Interviewer: The site on this Caulobacter response regulator receiver protein is a largely nonpolar helical face and an adjoining loop, with acidic side chains at the edges. How do you cover greasy surface without stranding those charges? We start from an 89-residue minibinder.

Target: MSQAPPVRAPRVLVLDQDAAVRQALCFSLGLEGYGVEPFGDAESFVNRLQAGGVDAVIIGHAPPAIAGPPMAKAARYAGDDIAILMTATHPAADLRRAARRDGVSLIEKPLMGDALPQALEAALRGVVDAQRPGLDR

Starting binder: MNEEEYRKLFKRAAKALKKFARKHGDEKLIRMIEALEKNKPYSGDALIEMALGLASYISRKYKDSPDILELKEEFKEIYEEFLKLKRKQ

Backbone model:
Amino acid sequence: MSQAPPVRAPRVLVLDQDAAVRQALCFSLGLEGYGVEPFGDAESFVNRLQAGGVDAVIIGHAPPAIAGPPMAKAARYAGDDIAILMTATHPAADLRRAARRDGVSLIEKPLMGDALPQALEAALRGVVDAQRPGLDR
Amino acid sequence: MNEEEYRKLFKRAAKALKKFARKHGDEKLIRMIEALEKNKPYSGDALIEMALGLASYISRKYKDSPDILELKEEFKEIYEEFLKLKRKQ
Repeated sequence: MSQAPPVRAPRVLVLDQDAAVRQALCFSLGLEGYGVEPFGDAESFVNRLQAGGVDAVIIGHAPPAIAGPPMAKAARYAGDDIAILMTATHPAADLRRAARRDGVSLIEKPLMGDALPQALEAALRGVVDAQRPGLDR
Repeated sequence: MNEEEYRKLFKRAAKALKKFARKHGDEKLIRMIEALEKNKPYSGDALIEMALGLASYISRKYKDSPDILELKEEFKEIYEEFLKLKRKQ
């Protein structure tokens, strides 16, 4: 039995205060086949979430400018089918615990190697599996 | 203001990526790196972040190459220097 995977590019929102990080993620995730939309502030990010059509978010935790956990909560409220990832430099234990509790994939910077692309792919696959158990039978 | 230092660090990163790409005969990767080198609208720190992202992409594409270990070590050093420059701002 043969079943082709969905071919549409997943829509990924990137929220990070650092323009260099936003540009780099647009570039690198575009190489992986994702449709990336960058955001530099929480208000524009939340407004975009409300318009729908979002498959995943990558939230750069960098308080006080962007506090990751509230933005992850906003994404969860916008849709149960949205994969939520968070990046942080030297994440503290309380952030790690909150991410585990809230089902958020936490990736430590630097964003080298395969950690972020693999986590994004796994998070998106996990959402699909949860929405349609048995599709991969 | 560390723009000159950022661009120097980016040149180091681009050199490492091109060395890898040439060894693997990856012409498309070479053209991508050269396009980044010519891109004057981006700041030096954005270019370094793009180089880090490209190293991540290469690590996935060439995961079985023994040359990946050398590239990862070089980029670990590049990232540490990048952090030092950001702290000076």

Designer: By testing side chains against it, with each candidate built on the best so far, the working design. All structures and binding changes here are computed predictions, not laboratory measurements. At the outset, the binder has no reliable placement on the target.

Interviewer: Consider A46L+R60K. Does it raise, lower, or preserve predicted binding?

Designer: It lowers it. On binder helix 3, Ala46 gains bulk and Arg60 trades its guanidinium for an amine. Neither version docks convincingly, so contacts cannot explain the drop.

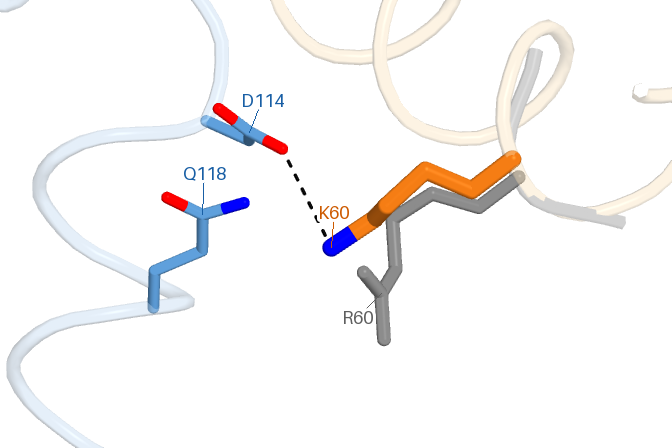
R60K near target Asp114 and Gln118, with the old binder overlaid on the new pose; old side chains are gray, new ones orange and target residues blue. Each close-up shows one of several predicted models, with close polar atoms joined by dashes; some don't hold up in repeat predictions, and the text doesn't count them.

Interviewer: Before I put Y42N+R60E on the order sheet, does it hurt binding?

Designer: Yes, predicted binding suffers. The binder loses an aromatic ring in a loop and reverses a charge on helix 3. Another carboxylate might suit an acid-edged site poorly, but the pose remains too uncertain to say.

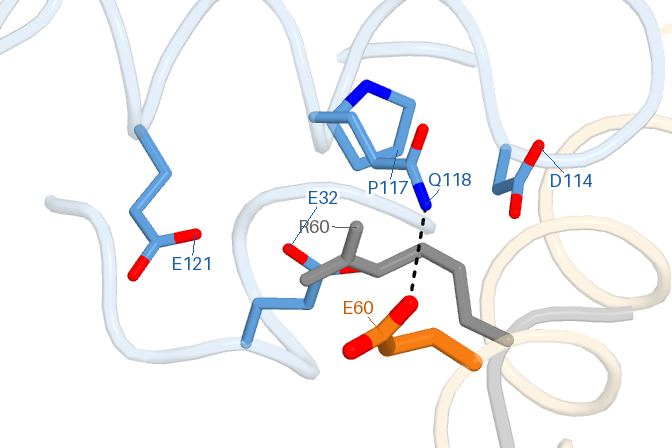
R60E with target Glu32, Asp114 and Glu121.

Interviewer: Would swapping the working design for K76A+Y79L improve our hit?

Designer: No, it is a predicted setback. Binder helix 4 loses a positive charge and an aromatic ring, and still no dependable interface appears.

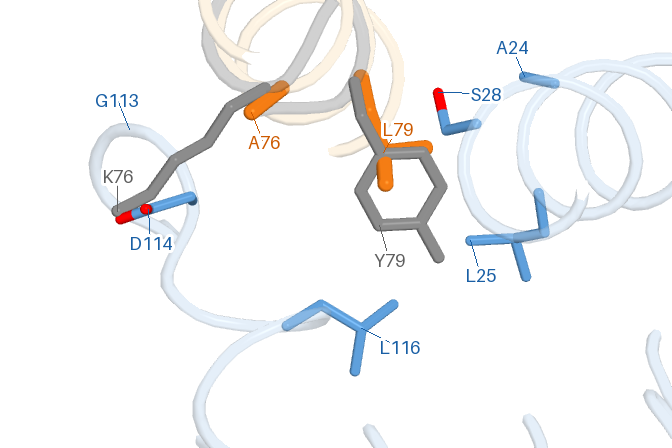
K76A+Y79L near target Ala24, Leu25 and Asp114, with the old binder overlaid on the new pose.

Interviewer: If M32A+L54F were made, would binding suffer?

Designer: Yes, it is expected to. This shortens a nonpolar side chain on binder helix 2 and enlarges one on helix 3. Redistributing that bulk leaves the docking unresolved.

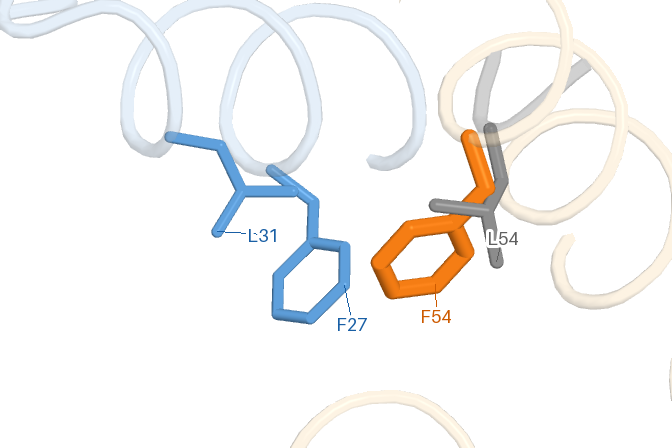
L54F with target Phe27 and Leu31.

Interviewer: Would Y79L+K86Y be preferred over the working design for engaging the target?

Designer: No, the working design is predicted to bind better. Helix 4 gives up a tyrosine at one position and gains one farther along, without settling on the target.

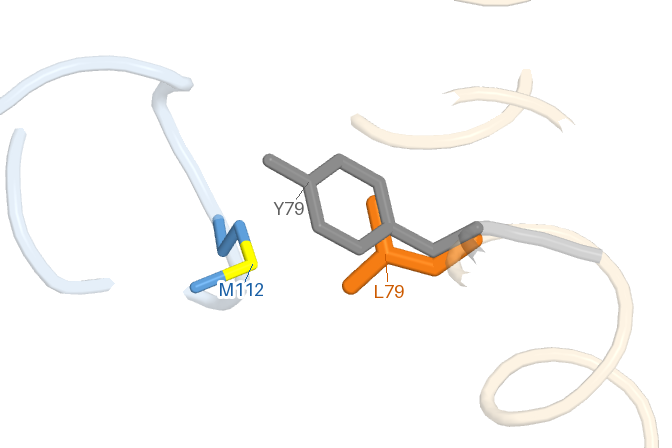
Y79L near target Met112, with the old binder overlaid on the new pose.

Interviewer: Does D45F+G53T hurt binding?

Designer: Yes, in the prediction. On helix 3, an acid becomes aromatic and a glycine becomes threonine, whose branching is often awkward in helices. Without a trustworthy pose, I cannot blame either.

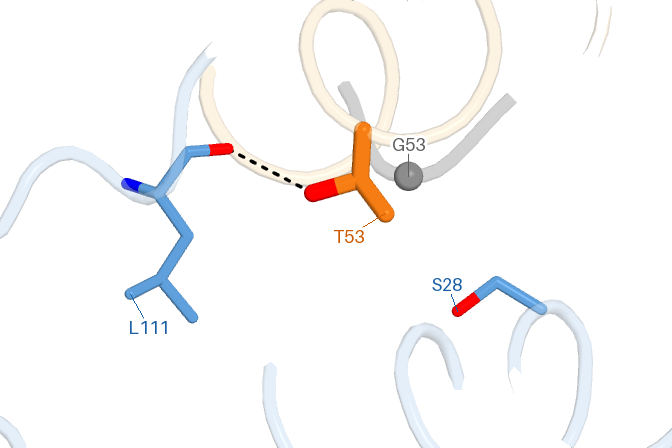
G53T with target Ser28 and Leu111.

Interviewer: Take S59H+K86V. Does predicted binding rise, fall, or hold?

Designer: It falls. Helix 3 gains an imidazole and helix 4 exchanges lysine for a short hydrophobe. The placement stays uncertain and offers no explanation.

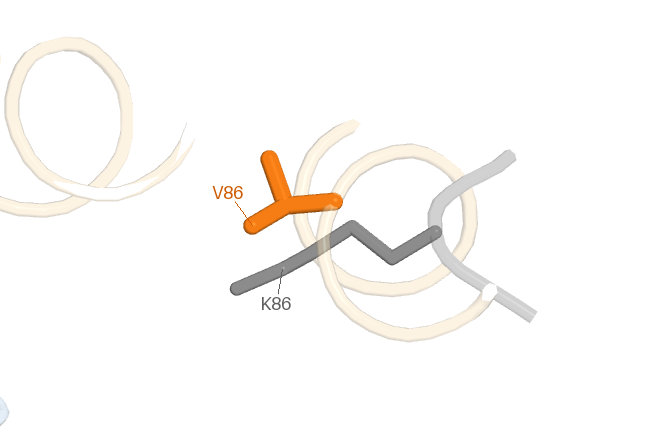
K86V, with the old binder overlaid on the new pose and no target residue close enough to draw.

Interviewer: Suppose I order R60Y+Y79W. Does that cost us binding?

Designer: Yes, modelled binding suffers. Large aromatics on helices 3 and 4 offer surface to bury, yet no clear binding mode emerges. The starting sequence remains the working design.

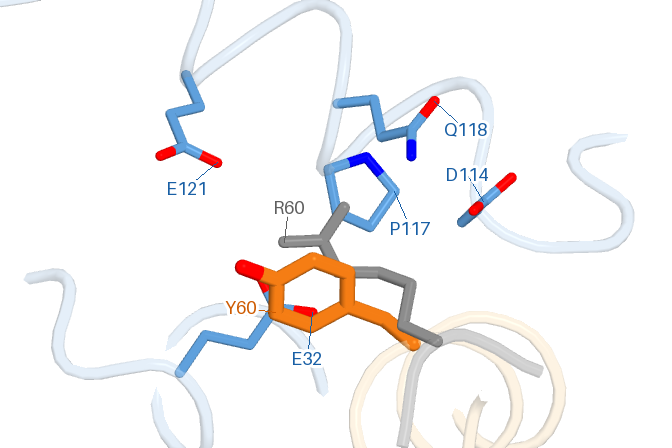
R60Y with target Glu32, Asp114 and Pro117.

Interviewer: Would switching to D45E+E49R improve our hit?

Designer: Yes, a large predicted improvement, and the binder now takes a defined pose. The two positions are a turn apart on helix 3. Binder Arg49 lies against target Ala20, Val21 and Ala24, while binder Glu45 rests on Ala20, though close to the like charge of target Asp18.

Arginine's long hydrocarbon stem can cover small nonpolar residues, and removing an acid may ease repulsion near Asp18. That is inference, and the mutations arrive together. Both enter the working design.

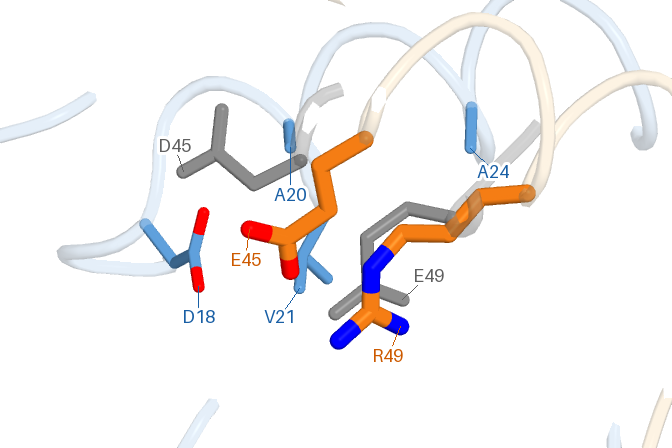
D45E+E49R with target Asp18, Ala20, Val21 and Ala24.

Interviewer: If we made Y57E+Y79F, would binding suffer?

Designer: Yes, predicted binding drops sharply. Binder Tyr57 on helix 3 had covered target Leu31, and binder Tyr79 had met target Met112. Now the pose is no longer dependable. I suspect the glutamate, a poor partner for leucine and for neighbouring target Glu32, although Tyr79 also loses its hydroxyl.

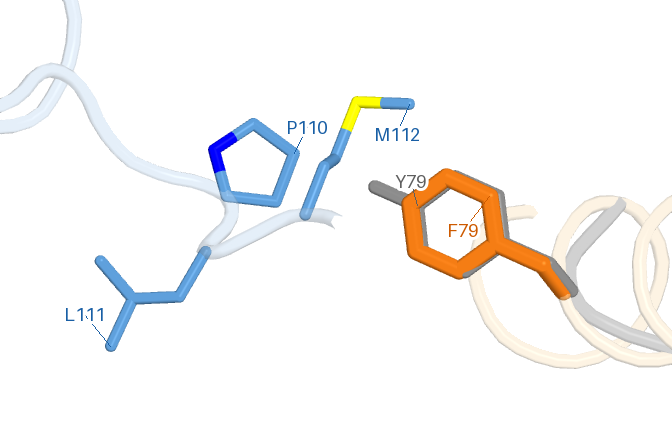
Y79F with target Pro110, Leu111 and Met112, the variant overlaid on the earlier pose.

Interviewer: Is E45V+S56A preferable to the working design?

Designer: No, the working design is predicted to bind far better. Binder Val45 removes the like-charge pairing with target Asp18 but only grazes Ala20. Binder Ser56, on helix 3, had hydrogen-bonded to the target's Gly113 backbone and to Asp114; alanine keeps just the packing against Gly113. Lost reach, lost polar contacts, or both could outweigh the relief from repulsion.

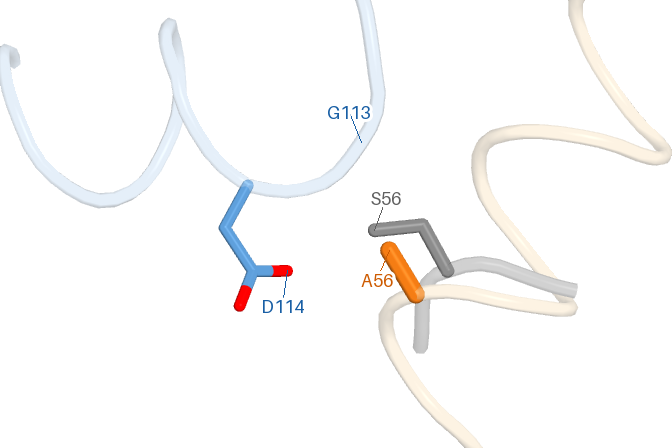
S56A with target Gly113 and Asp114.

Interviewer: Does M32V+Y57V hurt binding?

Designer: Yes, badly, according to the prediction. Binder Met32 had reached target Phe27 and Leu31, with binder Tyr57 also on Leu31. With valines, the docking becomes uncertain. They are nonpolar but perhaps too short to cover this patch. Both candidates replacing Tyr57 fare poorly, though neither changes it alone.

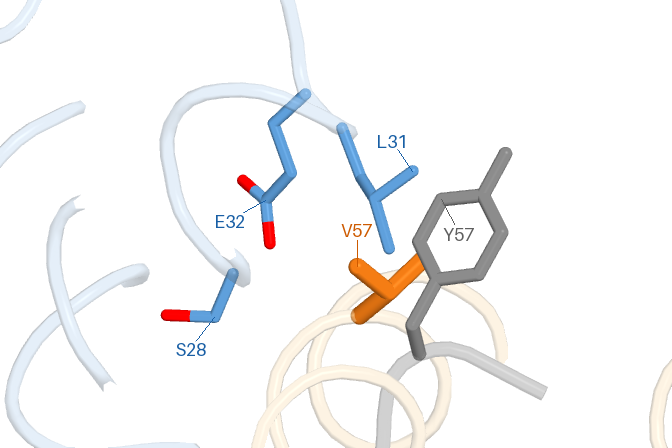
Y57V with target Ser28, Leu31 and Glu32.

Interviewer: Consider G53F+Y79K. Does it raise, lower, or preserve predicted binding?

Designer: It raises it. Binder Gly53 had hardly brushed target Ser28, whereas Phe53 nestles against Ala24, Leu25, Ser28, Leu111 and Met112, spanning the target's helix and loop. Binder Lys79 still touches Met112, as tyrosine did.

Elsewhere, binder Leu52 and Phe82 pick up Met112 and Tyr57 reaches target Glu32, while Ser56 loses its hydrogen bond to the Gly113 backbone. Filling the space above glycine is the likeliest benefit, but lysine's share is unknown. Both mutations join the working design.

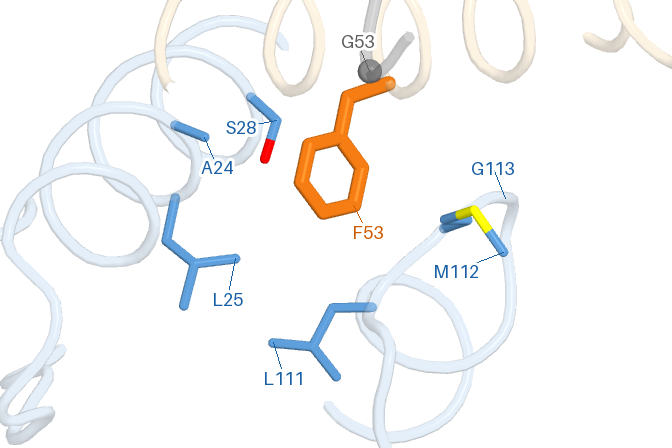
G53F with target Ala24, Leu25, Ser28, Leu111 and Met112.

Interviewer: Before Y42F+K79Y goes on the order sheet, does it harm binding?

Designer: Yes, predicted binding declines. Binder residue 42 stays against target Gln23 without its hydroxyl, and the restored Tyr79 stays against Met112. Ser56 even regains its backbone hydrogen bond. However, binder Phe53 and Leu83 lose Met112, and Tyr57 loses Glu32. The ring at 79 may interfere with packing once Phe53 is present, though the missing hydroxyl could also matter.

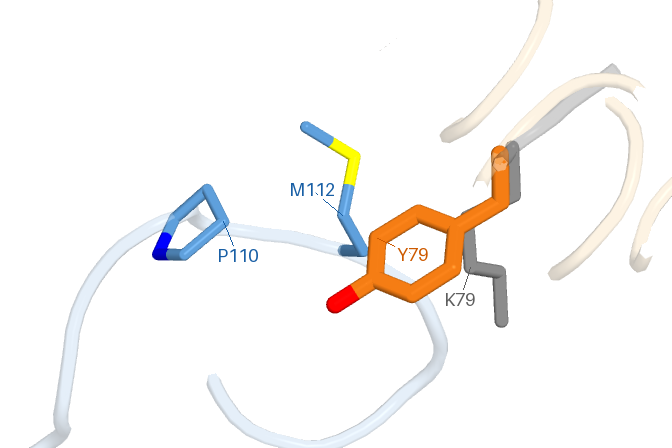
K79Y with target Pro110 and Met112.

Interviewer: Would moving to A55G+S56N improve our hit?

Designer: No, it is a lateral change in the prediction. Binder position 55 has no lasting target contact either way. Asn56 keeps serine's packing on target Gly113 and adds hydrogen bonds to the Met112 and Gly113 backbone. Meanwhile, binder Leu52 and Phe53 lose Met112, and Tyr57 loses Glu32. Gains and losses may cancel, and the working design stays.

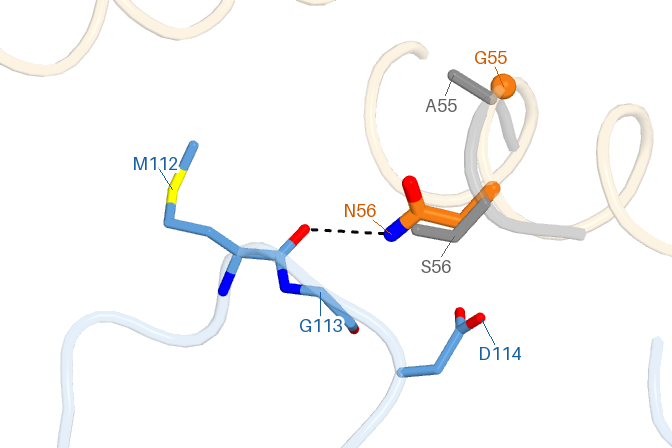
A55G+S56N with target Met112, Gly113 and Asp114.

Interviewer: If Y42Q+R49F were made, would binding suffer?

Designer: Yes, the expected loss is large. Binder Gln42 still meets target Gln23, but Phe49 retains only Ala24, giving up arginine's contacts with Ala20 and Val21. A rigid ring may follow this surface less well than a long, flexible chain. Losing the positive charge or the Tyr42 ring could contribute too.

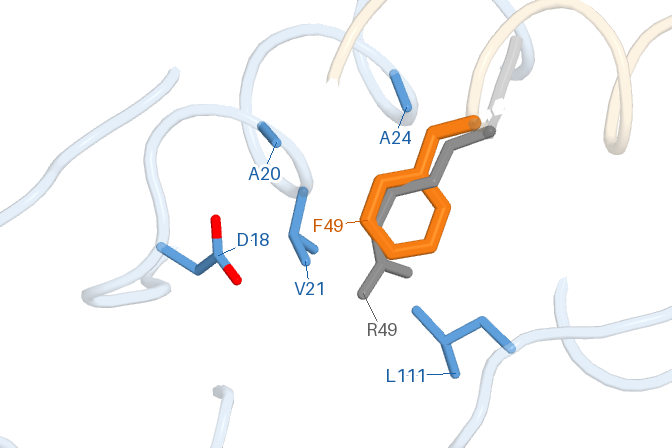
R49F with target Asp18, Ala20, Val21 and Ala24.

Interviewer: Would S56N+E80R be preferred over the working design?

Designer: No, neither is predicted to bind better. Binder Asn56 again hydrogen-bonds to the target's Met112 and Gly113 backbone, and also touches Asp114, while Phe53 again loses Met112. Position 80 on helix 4 stays off the interface with either charge. The repeated pattern suggests that asparagine buys hydrogen bonds at the price of packing, so we keep serine.

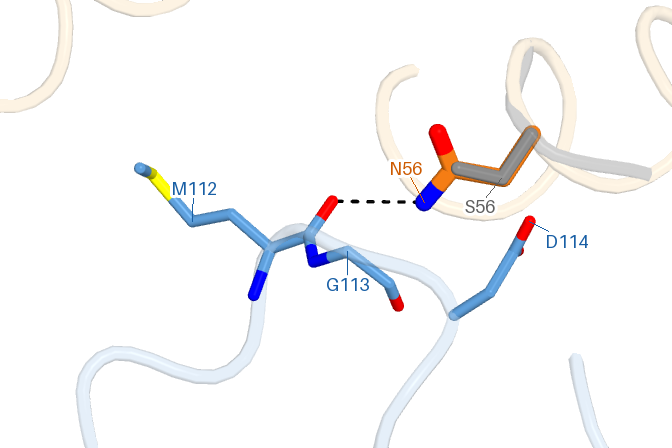
S56N with target Met112, Gly113 and Asp114.

Interviewer: Does I68V+K76D hurt binding?

Designer: No, predicted binding is essentially unchanged. Neither helix 4 position holds a target contact before or after, which probably explains why a smaller hydrophobe and a reversed charge are tolerated. Neither is kept.

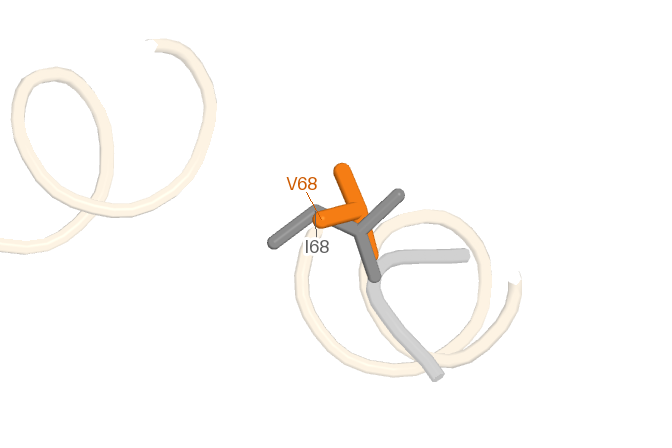
I68V, with no target residue close enough to draw.

Interviewer: Which design comes out best overall?

Designer: The one carrying D45E+E49R+G53F+Y79K. It is predicted to bind far better than the start, with a confidently modelled interface.

Final binder: MNEEEYRKLFKRAAKALKKFARKHGDEKLIRMIEALEKNKPYSGEALIRMALFLASYISRKYKDSPDILELKEEFKEIKEEFLKLKRKQ

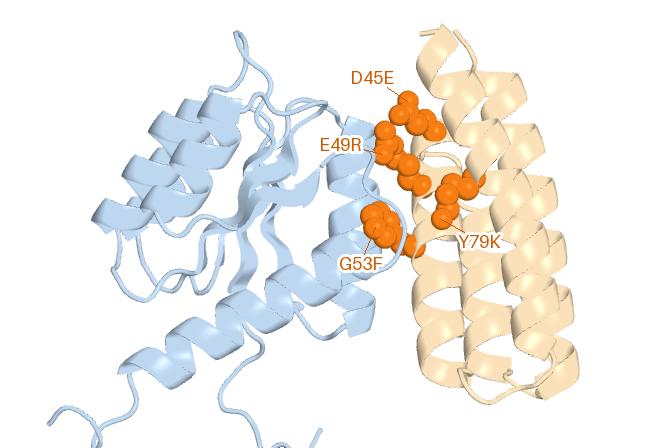
The final complex, with the target pale blue, the binder pale orange and side chains that differ from the start as orange spheres.

Interviewer: So what does this target want from a binder?

Designer: The predictions favor a helix, here helix 3, that supplies long side chains where the target's are small. Binder Arg49 covers target Ala20, Val21 and Ala24, assisted by Glu45, Ala46 and Met50, while Phe53 bridges to the loop at Leu111 and Met112.

They also favor substantial nonpolar cover for target Phe27 and Leu31, supplied between them by binder Met32, Leu36, Met50, Leu54 and Tyr57. Target Met112 is surrounded by binder Leu52, Phe53, Lys79, Phe82 and Leu83. At the edges, binder Tyr42 rests on target Gln23, a small polar residue at 56 suits Gly113, and binder Arg60 forms salt bridges with target Glu32 and Asp114.

Since every mutation came paired, the cautions are provisional. The predictions argue against shortening the side chains at binder positions 32 and 45, replacing Tyr57 with an acid or valine, putting phenylalanine at 49, or restoring tyrosine at 79 alongside Phe53. They favor preserving close packing, since extra hydrogen bonds bring no net gain here when packing is lost.